Fitting a nanobody to the sulfur reduction protein DsrE

How does a binder grip a surface that mixes small nonpolar side chains with carboxylates? This mostly helical site on the sulfur reduction protein DsrE poses that problem: its alanines offer little to hold, and its acidic groups are costly to pull out of water.

Target sequence: MAKKLFILCTHGPEDGERAIIPFVMATAAQASDVEVVMGFQAEGVKLADKGNLAKVSAPNFPAFADLVAAYIEGGGKMLVCGPCVKTYGIDPAKDFHEGAVVVGAATFVEEAVNANSSLVY

Starting nanobody: QVQLVESGGGLVQAGGSLRLSCAASGITSKNYLAAWYRQDPGKQRALVARIGRNGHTNYDDSVKGRFTISRDNAKNTVHLQMNSLKPEDTAVYYCNALDLLRAEKYWGQGTQVTVSS

Predicted starting complex, target first:
């Protein structure tokens, strides 16, 4: 059985390293045949917004847009906090990356409990 | 050591076709996101097409319907089929790989494409 990793992101463009590193970990996991689910809460929901791709950066890391593209192509799931989306004025129908979906707290808990391991950023 | 070697560039008349090839070594085909970029004199490299490990593609609007990116994971090669070439397609074309395990980009040396009127 393939192993599963749950990654929760709570930072967005305000902290480029904390925004990018979870995607580095996610894509490395996918390349290692580990299934990944990413969750986004608090300012981290901004990472699910296509309009923020150019705003996220950190020195010595690949471009954020490239890492997001690799994660989606690898079949990665993006689960996004509903209330947080409203807080930051993100429109899921217009602004989300392909395959990103709004979910409730029960879904985050279920994914974290059923994963082999969880990482929080 | 990761190496990317491009081939297939050259001189062609407008309306013609070329097929660019990129042979990758030192990296396993499941471990990189592949792309073709172009560079005009004095400008930065611009994305032409991207292809993921599972074949999902993305194209710059200027080449949609004319260019097709593909990859052969068994041979560890990436291709760009360039049809209906125009003089404005003249540029140096570079193969690119984003190594997902190292989080690093690698580049080929480039291949010249020249499209004459």
């Amino acid at each position: 059985m393939a192993k599963k990793l749950f990654i929760l992101c709570t930072h967005g463009p305000e902290d480029g390293e904390r925004a990018i590193i979870p995607f580095v970990m996610a894509t490395a996991a996918q390349a290692s045949d580990v299934e990944v689910v990413m969750g986004f809460q608090a300012e981290g929901v901004k990472l699910a917004d296509k309009g923020n791709l150019a705003k996220v950066s950190a020195p010595n890391f690949p471009a954020f847009a490239d890492l997001v593209a690799a994660y989606i192509e690898g079949g990665g799931k993006m689960l996004v906090c509903g209330p947080c989306v409203k807080t930051y004025g993100i429109d899921p129908a217009k602004d989300f990356h392909e395959g990103a979906v709004v979910v409730g707290a029960a879904t985050f808990v279920e994914e974290a409990v059923n994963a082999n391991s969880s990482l929080v950023y | 050591q990761v190496q990317l070697v491009e081939s297939g560039g050259g001189l062609v008349q407008a309306g013609g076709s070329l097929r660019l090839s990129c042979a990758a070594s030192g990296i396993t085909s499941k471990n990189y996101l592949a792309a073709w970029y172009r560079q005009d004199p004095g400008k930065q490299r611009a994305l032409v097409a991207r292809i993921g490990r599972n074949g999902h593609t993305n194209y710059d609007d200027s080449v949609k319907g004319r260019f097709t990116i593909s990859r052969d994971n068994a041979k560890n090669t990436v291709h760009l089929q360039m049809n209906s070439l125009k003089p404005e397609d003249t540029a140096v074309y570079y193969c690119n790989a984003l190594d997902l395990l190292r989080a690093e980009k690698y580049w080929g040396q480039g291949t010249q494409v020249t499209v004459s009127s």

Every structure and effect here is computed rather than measured, based on how a predicted interface is rated. Each variant is compared with the parent, the best design so far. Numbering runs sequentially along each chain, without an antibody scheme, and residues are the binder's unless assigned to the target.

1. Q: A103 in CDR3 rests against target V24 and P62. Does the A103→N variant bind more tightly than the parent? A: No; predicted binding is weaker. No reliable pose emerges, but a larger, polar amide may suit this nonpolar spot poorly.

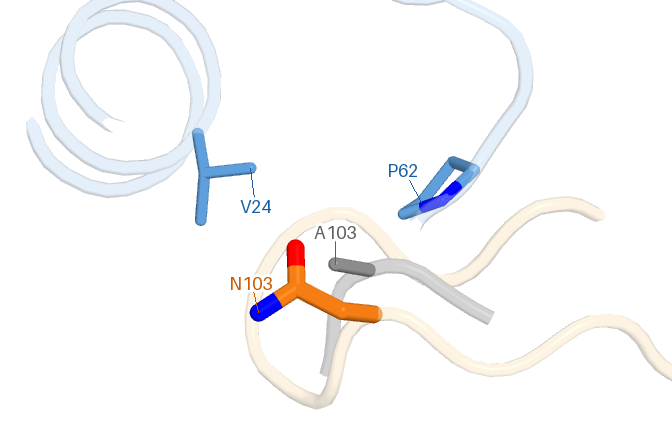
A103→N near target V24 and P62, with the old side chain gray, the new one orange and target residues blue. Throughout, dashed lines are the polar contacts of just the one model drawn; only those that persist from model to model count as bonds in the text.

2. Q: L98 in CDR3 lies against target P62 and D66. Is L98→I harmful or helpful? A: Neither, the prediction suggests. Isoleucine keeps both contacts, so the shifted branch seems tolerable. The parent keeps leucine.

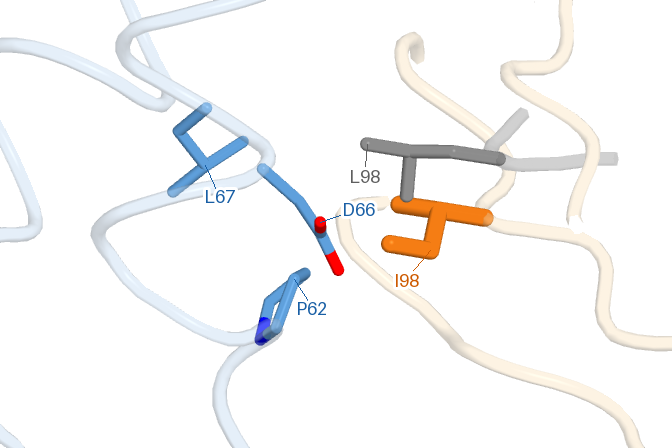
L98→I beside target P62, D66 and L67.

3. Q: L98 meets target P62 and D66, while L101, also in CDR3, covers target A28 and A31. What's the binding outcome of L98→F with L101→Y? A: A predicted reduction. The pose is uncertain; the rings may be too bulky, but neither can be blamed individually.

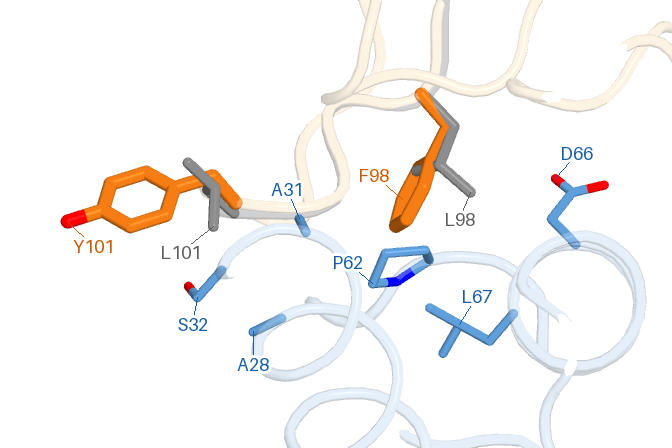
L98→F and L101→Y overlaid on the parent's pose, with target A28, A31, S32, P62, D66 and L67.

4. Q: K105 in CDR3 leans on target D66 and forms a salt bridge with it. Does K105→Y improve or worsen binding? A: It greatly improves predicted binding, and this variant becomes the parent. Tyrosine contacts target P62 and D66 and hydrogen-bonds to both that aspartate and the target's A63 backbone. A ring with a polar tip probably serves this mixed surface better than a flexible charge.

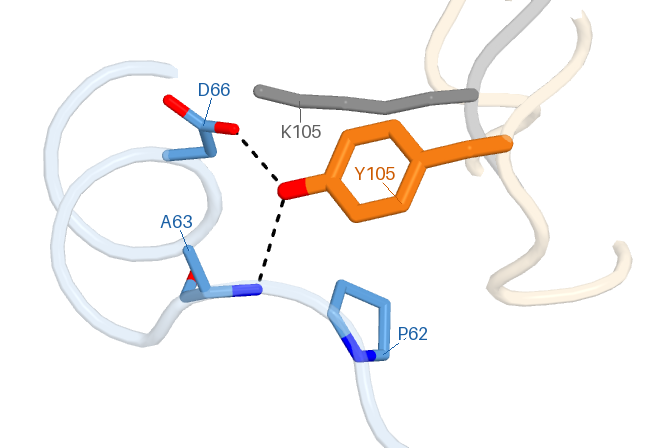
K105→Y with target P62, A63 and D66.

5. Q: L100 in CDR3 touches target T27 and A70. Might the L100→P variant bind more poorly? A: Yes, much poorer binding is expected. Proline reaches only target T27, and L101 loses target A28. The short, rigid residue may both remove packing and distort the loop.

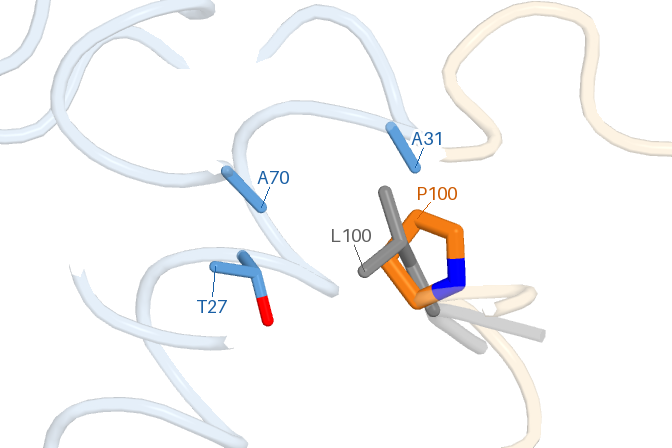
L100→P near target T27, A31 and A70.

6. Q: N54 in CDR2 sits against target E73, sharing two hydrogen bonds with it. Does the N54→K variant bind more tightly than the parent? A: Yes, tighter binding is predicted, and the substitution is kept. Lysine retains the packing and its own backbone hydrogen bond but loses the bond to the target's backbone. H56 gains a backbone bond to target E73, which may help, as may positive charge near that glutamate.

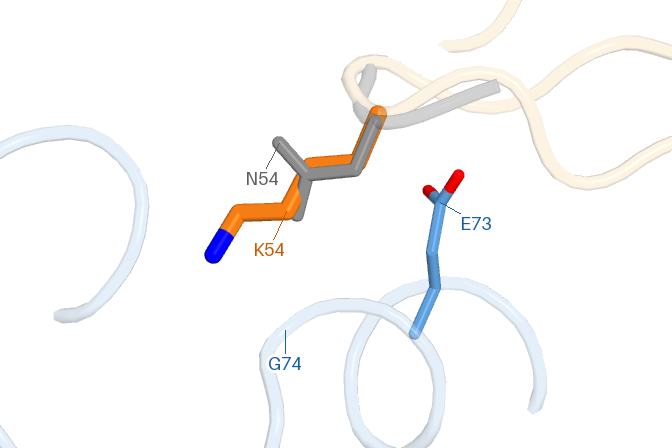
N54→K beside target E73 and G74.

7. Q: G52 in CDR2 grazes target E73, while Y105 engages target P62, A63 and D66. Is G52→Y with Y105→T harmful or helpful? A: Harmful, by prediction. Y52 settles against target A69, A70 and E73, but T105 makes no lasting contact. The loss at 105 plausibly outweighs any gain at 52.

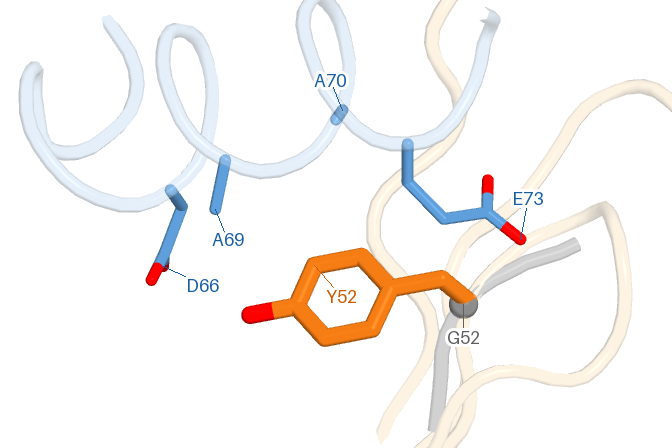
G52→Y with target D66, A69, A70 and E73.

8. Q: G52 skims target E73, and L98 now rests only on target P62. What's the binding outcome of G52→D with L98→M? A: A large predicted reduction. Methionine adds contacts with target D66 and L67, while D52 puts negative charge beside target E73, and G55 and H56 lose their backbone bonds to that glutamate. Repulsion is a likely contributor, though methionine may share the blame.

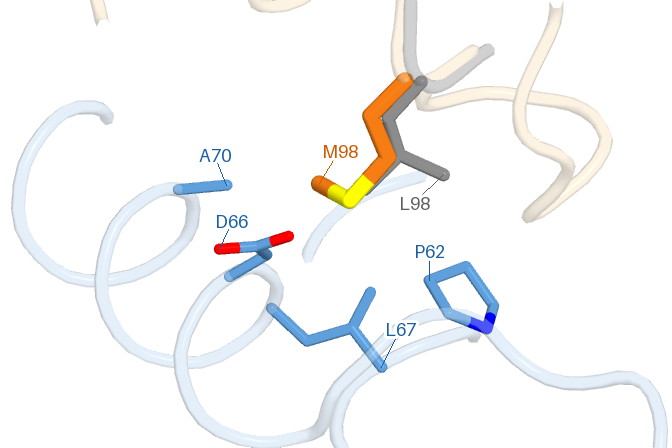
L98→M near target P62, D66, L67 and A70.

9. Q: L98 and Y105 both touch target P62, and Y105 hydrogen-bonds to target A63 and D66. Does L98→W with Y105→V improve or worsen binding? A: It sharply worsens computed binding. Tryptophan reaches target V24, F61 and P62, but valine holds nothing steadily, L100 loses target A70 and A103 loses target V24. Crowding may compound the missing hydrogen bonds.

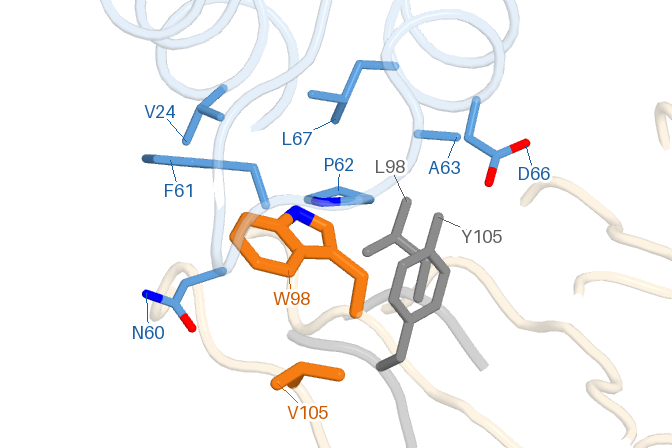
L98→W and Y105→V among target V24, F61, P62, A63 and D66.

10. Q: L101 covers target A28 and A31. Might the L101→I variant bind more poorly? A: No; binding is expected to be similar. Isoleucine only brushes target A28, A31 and S32, suggesting some latitude in aliphatic packing here. Leucine stays.

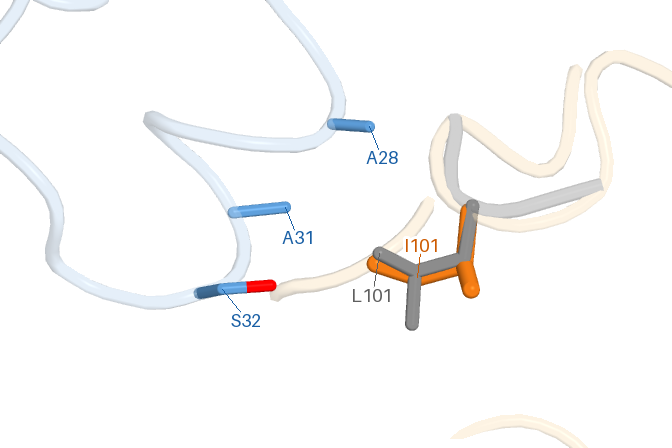
L101→I beside target A28, A31 and S32.

11. Q: H56 in CDR2 holds target E73 through packing and a backbone hydrogen bond; Y105 engages target P62, A63 and D66. Does the variant with H56→K and Y105→K bind more tightly than the parent? A: No; predicted binding is far weaker. K56 keeps those contacts and adds a salt bridge to target E98, but K105 scarcely reaches target P62 and A63. Undoing the earlier tyrosine gain probably dominates.

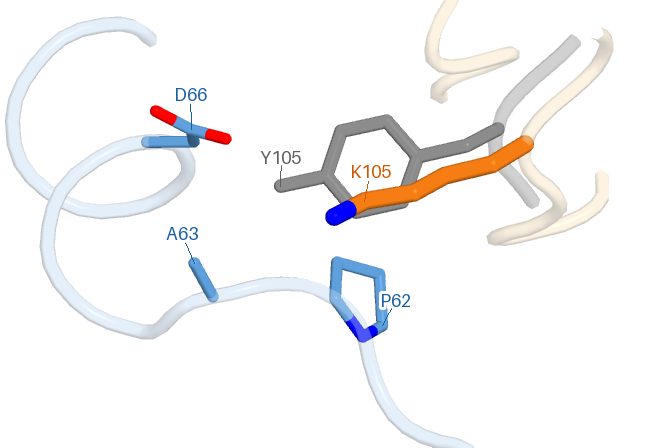
Y105→K with target P62, A63 and D66.

12. Q: G52 lightly touches target E73, and L101 lies over target A28 and A31. Is G52→K with L101→F harmful or helpful? A: Very harmful, as modelled. Phenylalanine shifts to target A31 and S32. K52 contacts target E73 and R53 gains a salt bridge to it, but G55 and H56 lose their backbone bonds there. Either larger residue could be unsettling its loop.

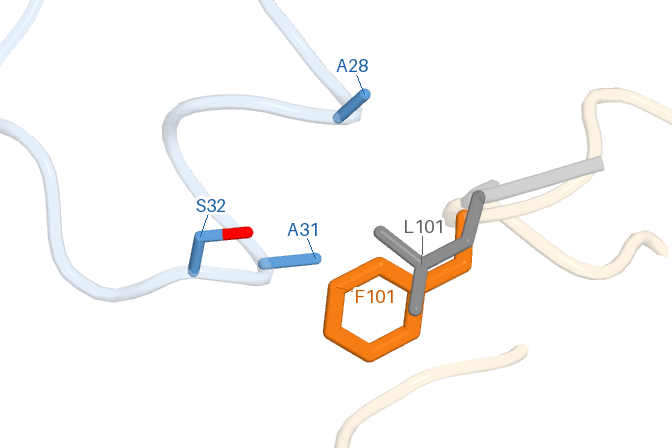
L101→F near target A28, A31 and S32.

13. Q: K30 and N31 in CDR1 both graze target A31. What's the binding outcome of K30→S with N31→D? A: No meaningful shift is predicted, and neither is kept. S30 has no stable contact and D31 still just brushes target A31, so both seem peripheral in this variant.

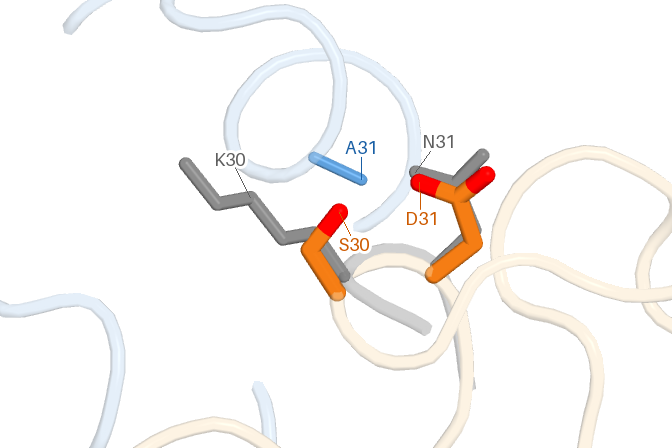
K30→S and N31→D beside target A31.

14. Q: Y105 rests on target P62 and hydrogen-bonds to target A63 and D66. Does Y105→H improve or worsen binding? A: It greatly worsens predicted binding. Histidine makes only glancing contact with target P62 and D66, and both hydrogen bonds vanish. Its smaller ring probably cannot match tyrosine's reach.

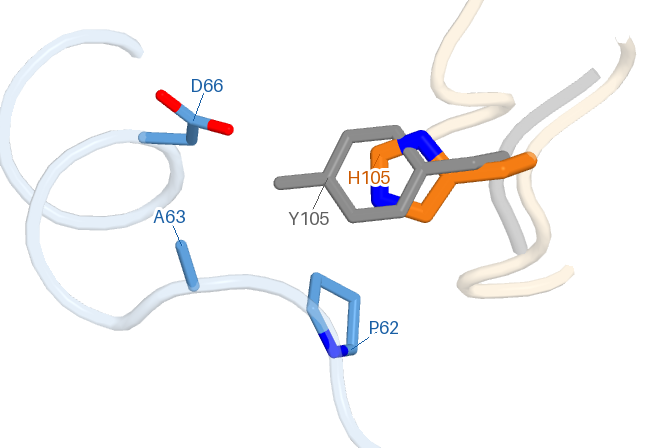
Y105→H with target P62, A63 and D66.

15. Q: H56 contacts target E73, while D99 in CDR3 has no regular partner on the target. Might the variant with H56→A and D99→N bind more poorly? A: No; it is expected to bind better, and both substitutions carry forward. Alanine preserves the packing and backbone bond, so the histidine ring looks dispensable, and N99 remains unengaged. The contacts don't explain the gain, though shedding a negative charge may suit an acidic site.

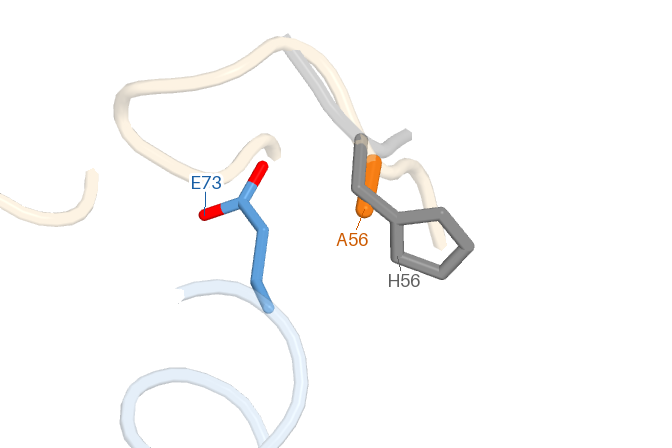
H56→A beside target E73.

16. Q: N31 skims target A31, and N58 in CDR2 makes no lasting target contact. Does the variant with N31→H and N58→E bind more tightly than the parent? A: Yes, it is predicted to, and it becomes the parent. H31 sits against target A31, while E58 stays unengaged. Fuller packing may be the reason, but neither substitution is tested alone.

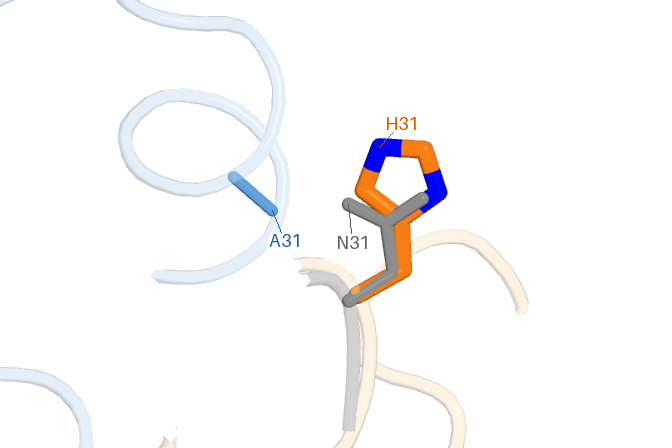
N31→H near target A31.

17. Q: L98 leans on target P62. Is L98→F on its own harmful or helpful? A: Very harmful, according to the prediction. Phenylalanine keeps target P62 and adds target D66 and L67, yet L100 loses target A70. The ring may win its contacts by displacing the rest of CDR3.

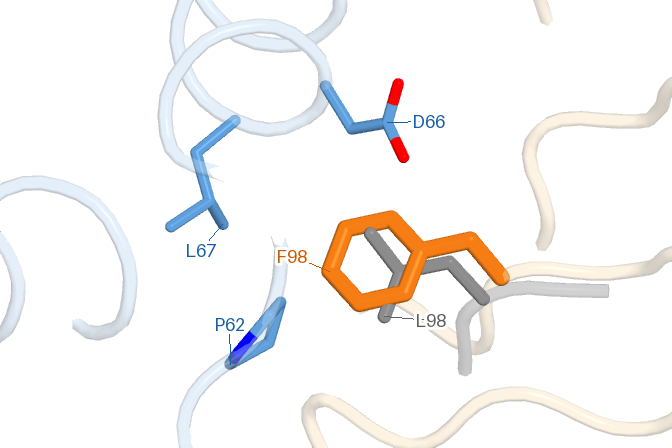
L98→F with target P62, D66 and L67.

The best design is variant 16, which carries N31→H, N54→K, H56→A, N58→E, D99→N and K105→Y. Its interface is confidently modelled, and its predicted binding is far better than the starting nanobody's.

Final sequence: QVQLVESGGGLVQAGGSLRLSCAASGITSKHYLAAWYRQDPGKQRALVARIGRKGATEYDDSVKGRFTISRDNAKNTVHLQMNSLKPEDTAVYYCNALNLLRAEYYWGQGTQVTVSS

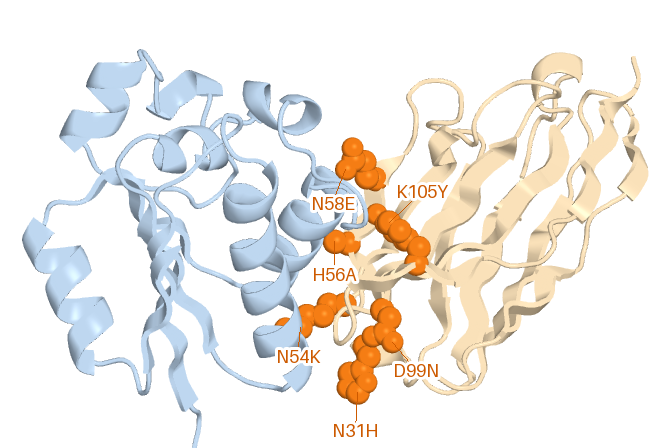
The final complex, with the target pale blue, the binder pale orange and side chains that differ from the start as orange spheres.

So what does DsrE want from a binder? The predictions most clearly favor tyrosine at 105, packing against target P62 while hydrogen-bonding to target D66 and the target's A63 backbone. Around it, they favor aliphatic side chains: leucine or isoleucine at 98 and 101, leucine at 100 and a small alanine at 103.

In the favored design, the backbone of residues 53 to 56 holds target E73, with lysine preferred to asparagine at 54 and alanine sufficient at 56. K30 and R50 form salt bridges with target D33 and D66 respectively, L33 lies against target D66 and A70, and H31 covers target A31.

The predictions argue against giving up Y105, and against proline at 100, asparagine at 103 and phenylalanine at 98. Aromatic rings at 101 and replacements for G52, especially an acid beside target E73, also look risky, although they appear only in paired substitutions.